The target was a response regulator receiver domain from Haloarculaceae, a family of salt-loving archaea.

Target sequence: MAIEVLVVDEEADVLDITETFLDRQDGLSVTSEMDPERAAERIIDGECDAVVSDLTMPDLNGLELCQRVREAGREVPFFLFTGRDETEIDDSPGKECVTGFVRKGTGTEQYETLAENIRNAVA

Starting binder: SRIRREFRREAVDFMEKLLRLGRRMGEPVDIEEAVEVAAELFRRANGVSEEEIEEAREEVVEEFERR

This is the structural model for those sequences.
């Protein structure tokens, strides 16, 4: 009954932080992937109900990951979770494929917002 | 006790990672809030009460506030 959330980020410490904050949220089941190429495979294979992805990843960035997933026919809710402000990517190619954007932070508010956005998108 | 040492280790590990992220992003960390995040998760995962870890939680908060 829980929403299966895949968190994608190449930095293990960031994944640990994100999982810690999100594991408090009711109705979410969180798993992680450090390799965006494997993340694409897992998403396309239907292994999650929602995606939370870092933007800045050198081999396959978060926008490129979303584009690949959409090209494969998966319409899963896809959120960028990055240290950049959303206005800094307003002109980025492929921004239209994502469901939403949440800026990374160190407080509970950012992660409560992310969880609420996920629940609303999957509902 | 063993449960308090386990909590302390996990909370310190989380705090060090979070503070490093905060410095990189230029964002302050609310130490009490962050330690409470770790404490809430730990209590749920181990089936323990706040009473069982309260002293350790306070010690972790004081440790990081001194830094």
């Amino acid at each position: 009954m829980a929403i299966e959330v895949l968190v994608v980020d190449e930095e293990a410490d960031v994944l640990d932080i994100t999982e810690t904050f999100l594991d408090r949220q009711d109705g979410l089941s969180v798993t992680s992937e450090m390799d965006p190429e494997r993340a694409a495979e897992r998403i396309i294979d239907g292994e999650c109900d929602a995606v939370v992805s870092d933007l800045t990843m050198p081999d396959l960035n978060g926008l490129e990951l979303c584009q690949r997933v959409r090209e494969a026919g998966r319409e899963v809710p896809f959120f960028l979770f990055t240290g950049r402000d959303e206005t800094e990517i307003d002109d980025s190619p492929g921004k239209e494929c994502v469901t939403g954007f949440v800026r990374k932070g160190t407080g509970t508010e950012q992660y409560e917002t992310l969880a609420e956005n996920i629940r609303n998108a999957v509902a | 006790s063993r449960i308090r040492r386990e909590f302390r280790r996990e909370a310190v590990d989380f705090m060090e990672k979070l503070l490093r992220l905060g410095r990189r992003m230029g964002e302050p960390v609310d130490i009490e809030e962050a330690v409470e995040v770790a404490a809430e998760l730990f209590r749920r995962a181990n089936g323990v009460s706040e009473e069982e870890i309260e002293e350790a939680r306070e010690e972790v908060v004081e440790e990081f506030e001194r830094r």

The site comprised a helical face of the target, from Asp13 to Arg24, and the neighbouring Lys104 to Gly107 loop, which led into Thr108 and Gln110. All structures and binding effects were computed, not measured. Each step substituted binder residues in the best design so far.

## Step 1: Position 44

Arg44, salt-bridged to the target's Asp26, was changed to Lys. The predicted binding outlook was neutral, and Arg stayed. Lys kept the bridge and hydrogen-bonded to the target's Asp23 backbone, so either positive side chain seemed adequate.

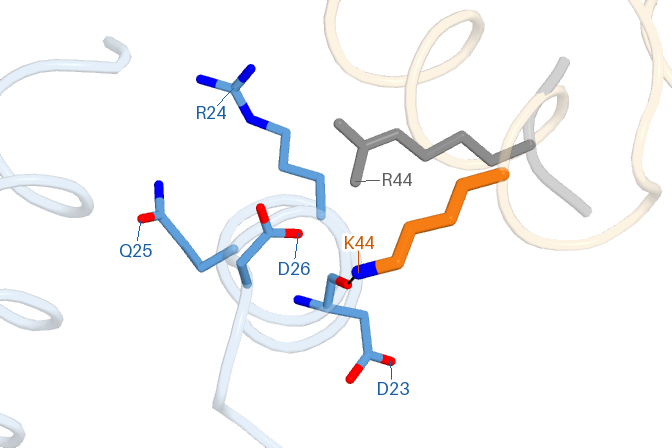
Arg44 to Lys near the target's Asp23 and Asp26, with the old side chain gray, the new orange and target residues blue. Throughout, dashed lines are the polar contacts of just the one model drawn; a bond that most other predictions lack is treated as absent in the text.

## Step 2: Position 37

Val37 packed against the target's Phe21 and Arg24. With Trp there, the binder was predicted to bind far worse. Trp reached the target's Thr108, but the binder's Phe14 and Leu41 each lost a contact, suggesting that the bulky ring disturbed the surrounding fit.

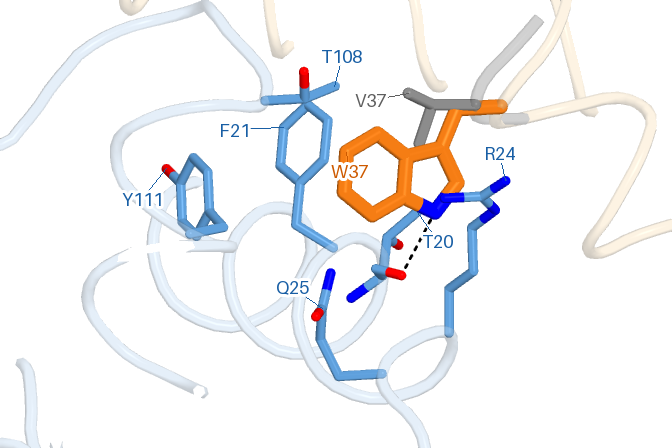
Val37 to Trp beside the target's Phe21, Arg24 and Thr108.

## Step 3: Positions 18 and 33

Leu18 to Trp was paired with Glu33 to Val. Leu18 had rested on the target's Ile17, Phe21 and Thr106, while Glu33 hydrogen-bonded to its Thr108. The pair made a much looser binder in the prediction, with no reliable placement. Crowding, the loss of a hydrogen-bonding group, or both could have been responsible.

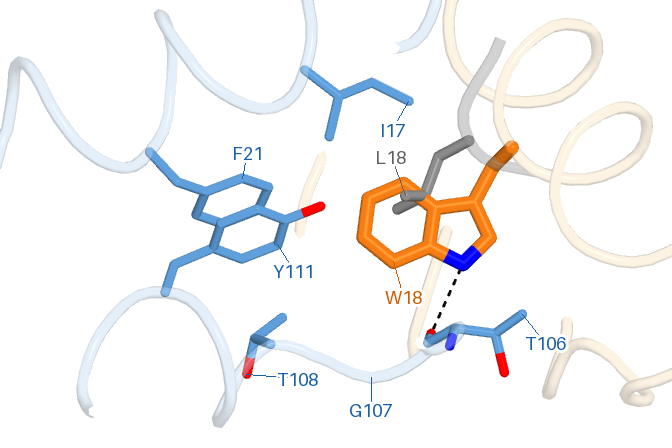
Leu18 to Trp among the target's Ile17, Phe21 and Thr106.

## Step 4: Position 18

Leu18 alone, in that same patch, was changed to Met. Its computed binding was judged worse. Met touched the same three target residues, so the contacts offered no explanation; perhaps branched Leu fitted more snugly than a flexible chain.

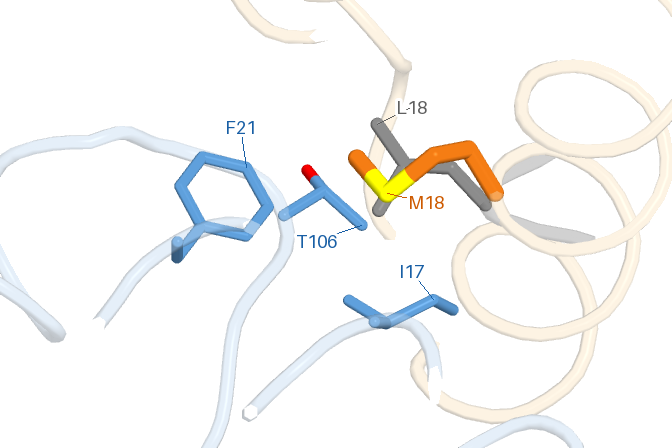
Leu18 to Met against the target's Ile17, Phe21 and Thr106.

## Step 5: Positions 18 and 27

Leu18 to Lys came with Glu27 to Arg, replacing a loop residue hydrogen-bonded to the target's Thr106 backbone. According to the model, the pair greatly diminished binding, leaving the pose uncertain. Burying a charge against the target's Ile17 and Phe21 was plausibly costly, though Arg27 may have contributed.

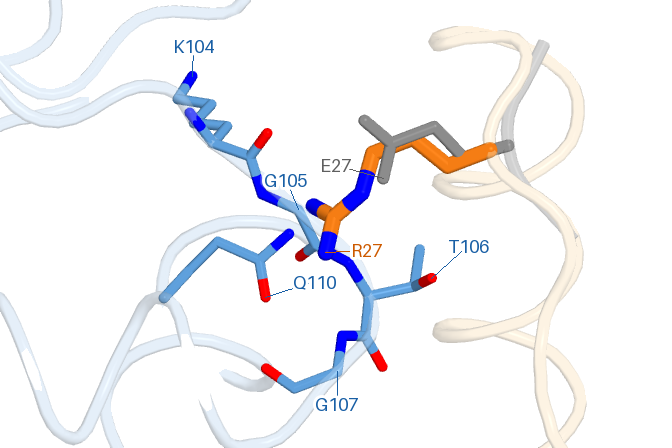
Glu27 to Arg, overlaid on the earlier pose near the target's Lys104 and Thr106.

## Step 6: Positions 18 and 27

Leu18 to Arg accompanied Glu27 to Arg, altering the same nonpolar contact and backbone hydrogen bond. This appeared to impair predicted binding severely, and again no dependable pose emerged. Both attempts at a charged residue 18 included Arg27, so the effects could not be separated.

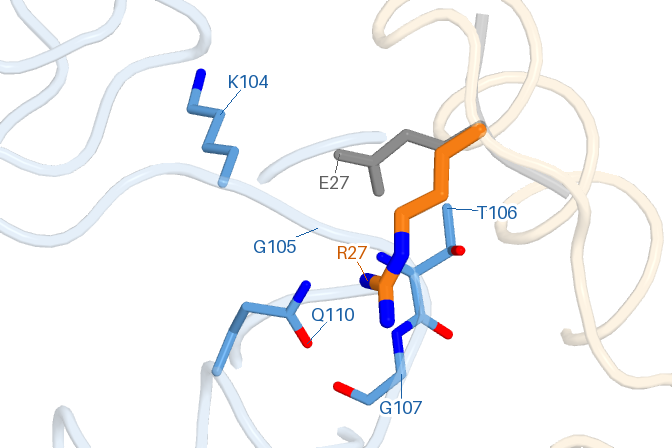
Glu27 to Arg, superimposed on the earlier pose beside the target's Lys104 to Gly107 loop.

## Step 7: Positions 45 and 54

Ala45 to Arg and Glu54 to Arg replaced residues with no consistent target contact. The computed outlook was positive, and both were carried forward. Arg45 formed a salt bridge with the target's Asp23, while Arg54 made no lasting contact. The bridge was the visible candidate, but added positive charge might also have suited this acidic target generally.

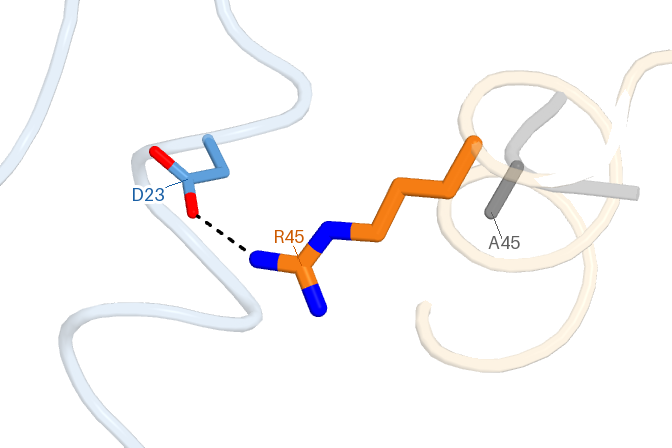
Ala45 to Arg beside the target's Asp23.

## Step 8: Positions 25 and 38

Met25 to Leu was combined with Ala38 to Phe. Met25 had lain against the target's Lys104 and Gly105, and Ala38 had grazed its Thr20. With both substitutions, the binder was expected to bind better, and both were kept.

The new side chains made much the same contacts. Elsewhere, the binder's Glu33 gained a hydrogen bond to the target's Thr108 backbone, and Arg44 replaced Arg45 in bridging to its Asp23. A subtle repositioning may have helped, but neither substitution could be credited alone.

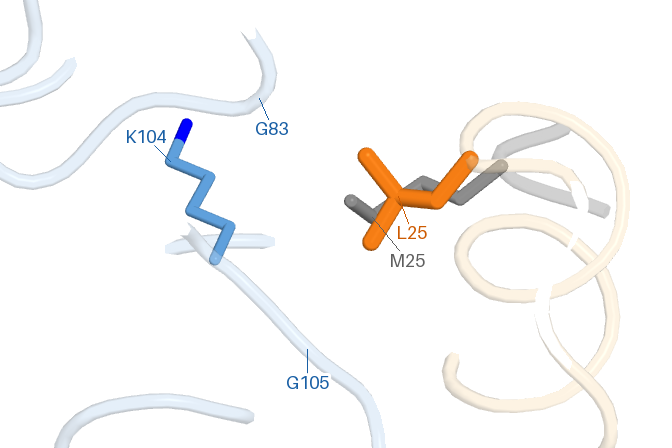
Met25 to Leu against the target's Lys104 and Gly105.

## Step 9: Positions 17 and 21

Lys17 to Met came with Leu21 to Ile. Both original residues touched the target's Ile17, and Lys17 also lay against its Asp13 and salt-bridged to its Asp16. The modelled binder was far looser and had no trustworthy pose. Losing the charge was a plausible cause, although Ile's different branching could also have mattered.

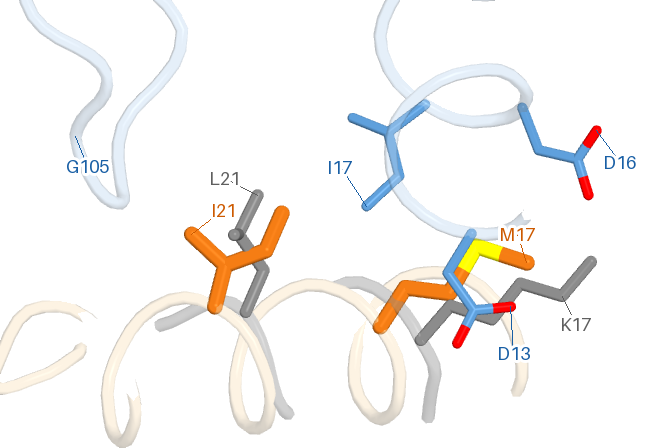
Lys17 to Met and Leu21 to Ile near the target's Asp13, Asp16 and Ile17.

## Step 10: Positions 27 and 28

Glu27 to Gln was paired with Pro28 to Glu. By now Glu27 only brushed the target's loop, while the Pro28 backbone hydrogen-bonded to its Thr106. Predicted binding was judged about equivalent, and neither was adopted. Gln27 hydrogen-bonded to the backbone of the target's Lys104 and Thr106. Glu28 preserved the main-chain bond, which evidently did not require proline.

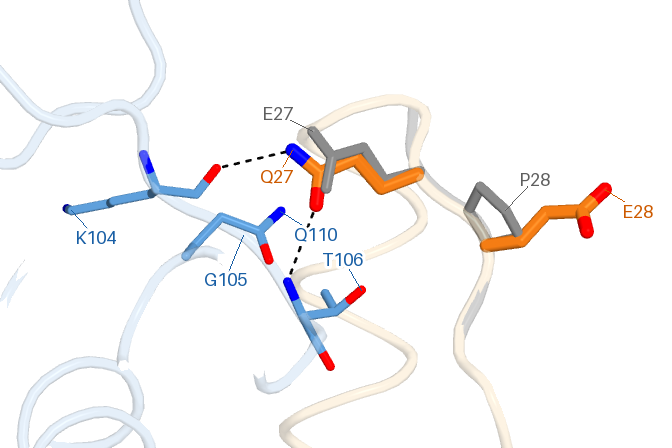
Glu27 to Gln and Pro28 to Glu beside the target's Lys104 and Thr106.

## Step 11: Positions 25 and 27

Leu25 to Ala and Glu27 to Lys replaced, respectively, a side chain resting on the target's Lys104 and Gly105 and one skimming that loop. The model indicated sharply diminished binding. Ala25 lost touch with the target, Lys27 lay against its Thr106, and the binder's Glu33 lost its bond to the Thr108 backbone. Reduced packing, a positive charge near the target's Lys104, or both probably hurt.

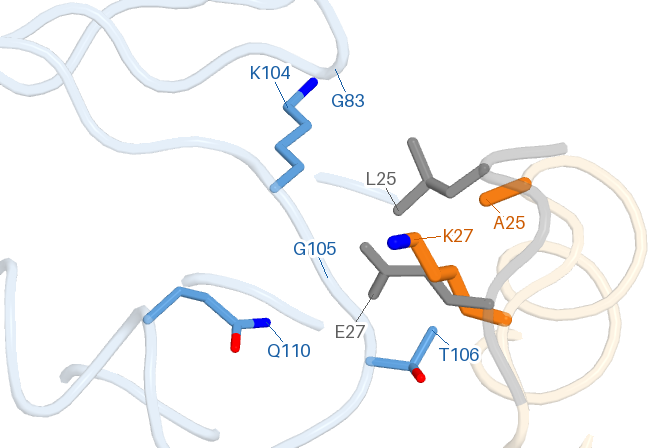
Leu25 to Ala and Glu27 to Lys near the target's Lys104, Gly105 and Thr106.

## Step 12: Positions 21 and 40

Leu21 to Tyr came with Glu40 to Asp. Leu21 had touched the target's Ile17, and Glu40 had salt-bridged to its Arg24. The pair appeared to leave predicted binding essentially unchanged and was not kept. Tyr additionally reached the target's Val14 and Lys104, and Asp retained the bridge. Both positions seemed tolerant, unless opposing effects cancelled.

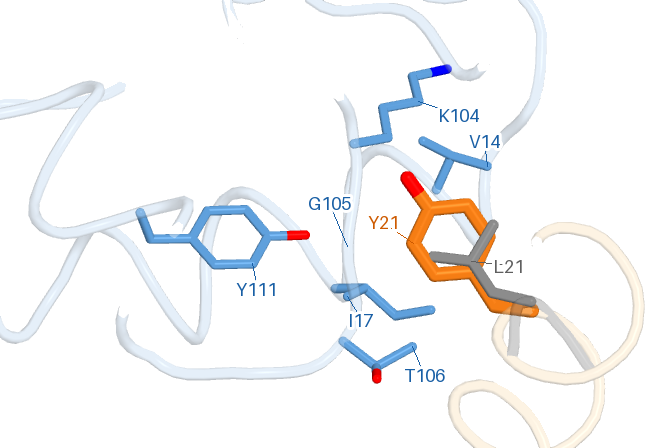
Leu21 to Tyr among the target's Val14, Ile17 and Lys104.

## Step 13: Position 29

Val29, which leaned on the target's Thr106, was changed to Thr. The modelled outlook was neutral, so Val remained. The similarly shaped Thr kept that contact and added a hydrogen bond, perhaps just repaying the cost of taking its hydroxyl out of water.

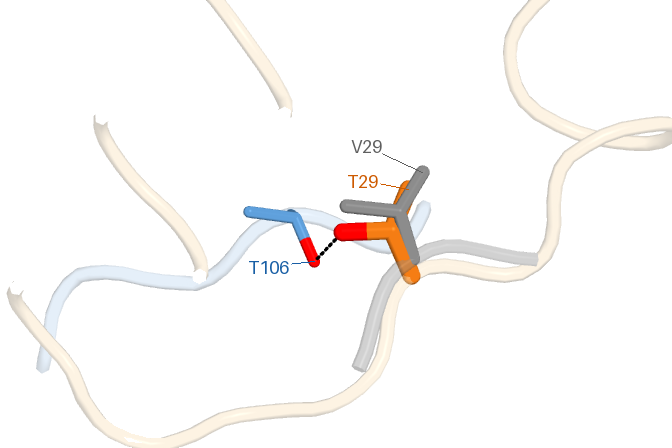
Val29 to Thr beside the target's Thr106.

## Step 14: Position 37

Val37 now touched the target's Thr20, Phe21 and Arg24. With Asn there, the binder was predicted to bind worse. Asn kept Phe21 and reached the target's Thr108 but let go of the other two, and the binder's Leu18 lost contact with Phe21. Taken with Trp, this suggested a preference for something compact and nonpolar.

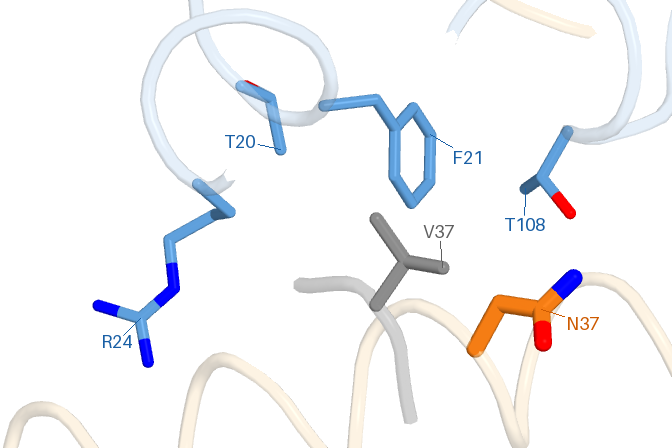
Val37 to Asn near the target's Thr20, Phe21, Arg24 and Thr108.

## Step 15: Position 27

Glu27, lightly touching the target's loop, was changed to Tyr. This made a looser binder in the model. Tyr hydrogen-bonded to the target's Arg103 and settled on its Gly105, which the binder's Leu25 no longer touched. The ring may have displaced a more useful contact.

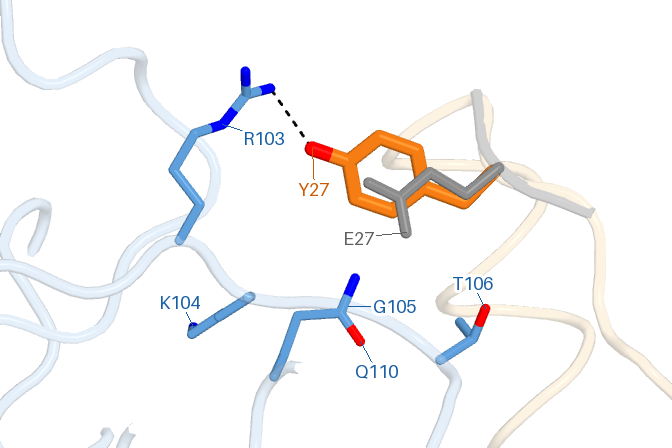
Glu27 to Tyr beside the target's Arg103 and Gly105.

## Step 16: Position 41

Leu41, packed against the target's Thr20 and Asp23, was changed to Tyr. Its computed binding was judged better, and Tyr was carried forward. It kept both partners, and the binder's Arg44 now also packed against Asp23. A broad ring with a polar tip may have covered this partly polar surface better.

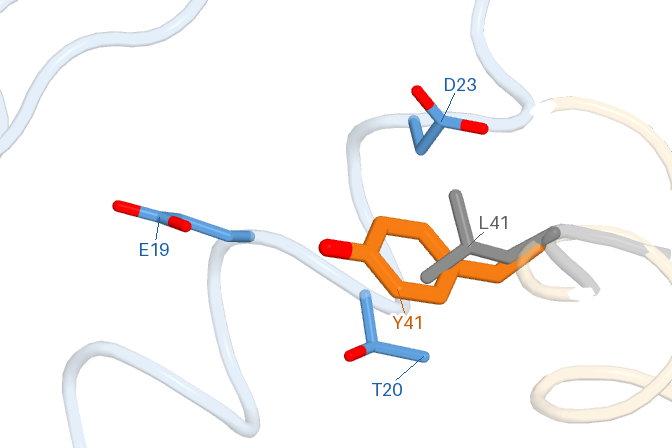
Leu41 to Tyr against the target's Thr20 and Asp23.

## Step 17: Positions 17 and 41

Lys17 to Tyr was paired with Tyr41 to Gln. Lys17 had been bridging to the target's Asp13 and Asp16, and Tyr41 covering its Thr20 and Asp23. By the model's account, binding fell steeply, and no convincing pose remained. Both designs lacking Lys17 thus fared badly, consistent with a need for its charge, but each carried a second substitution.

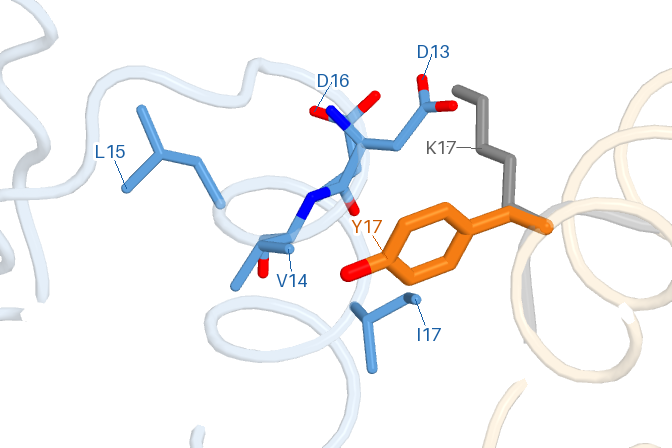
Lys17 to Tyr, overlaid on the earlier pose near the target's Asp13, Asp16 and Ile17.

## What the predictions favored

The best design came from step 16 and carried Met25 to Leu, Ala38 to Phe, Leu41 to Tyr, Ala45 to Arg and Glu54 to Arg. It was predicted to bind far better than the start, with a confidently modelled interface.

Final binder: SRIRREFRREAVDFMEKLLRLGRRLGEPVDIEEAVEVFAEYFRRRNGVSEEEIREAREEVVEEFERR

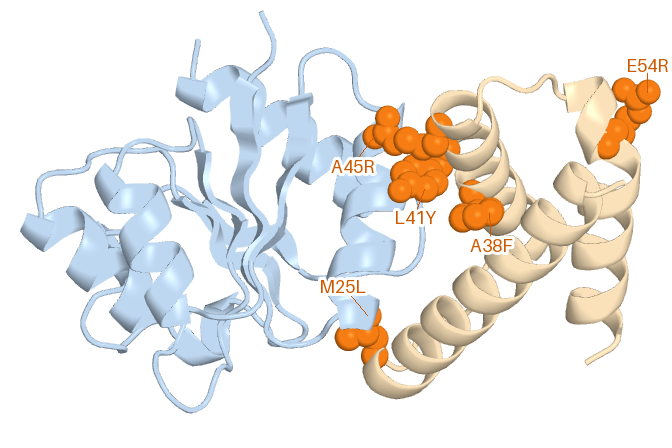
The final complex, with the target pale blue, the binder pale orange and side chains differing from the start as orange spheres.

The predictions favored a nonpolar centre over the target's Ile17, Thr20 and Phe21, supplied by the binder's Phe14, Leu18, Leu21 and Val37, with Tyr41 alongside. Leu was preferred at 18 and compact Val at 37, whereas 21 seemed to have room for a ring.

Around that centre, the favored design matched charges. The binder's Lys17 and Arg20 met the target's Asp13, with Lys17 also reaching Asp16; its Arg44 and Arg45 met Asp23; its Arg24 met Glu11; and its Glu40 met the target's Arg24. Along the target's loop and Thr108, the binder offered packing from Leu25 and Val29 and hydrogen bonds from Glu33 and the backbone at 28.

The predictions argued against Trp or Asn at binder position 37, Met at 18 and Tyr at 27. Less certainly, because the substitutions came in pairs, they disfavored bulk or charge at 18, removing Lys17 or Glu33, shrinking 25, and positive charge at 27.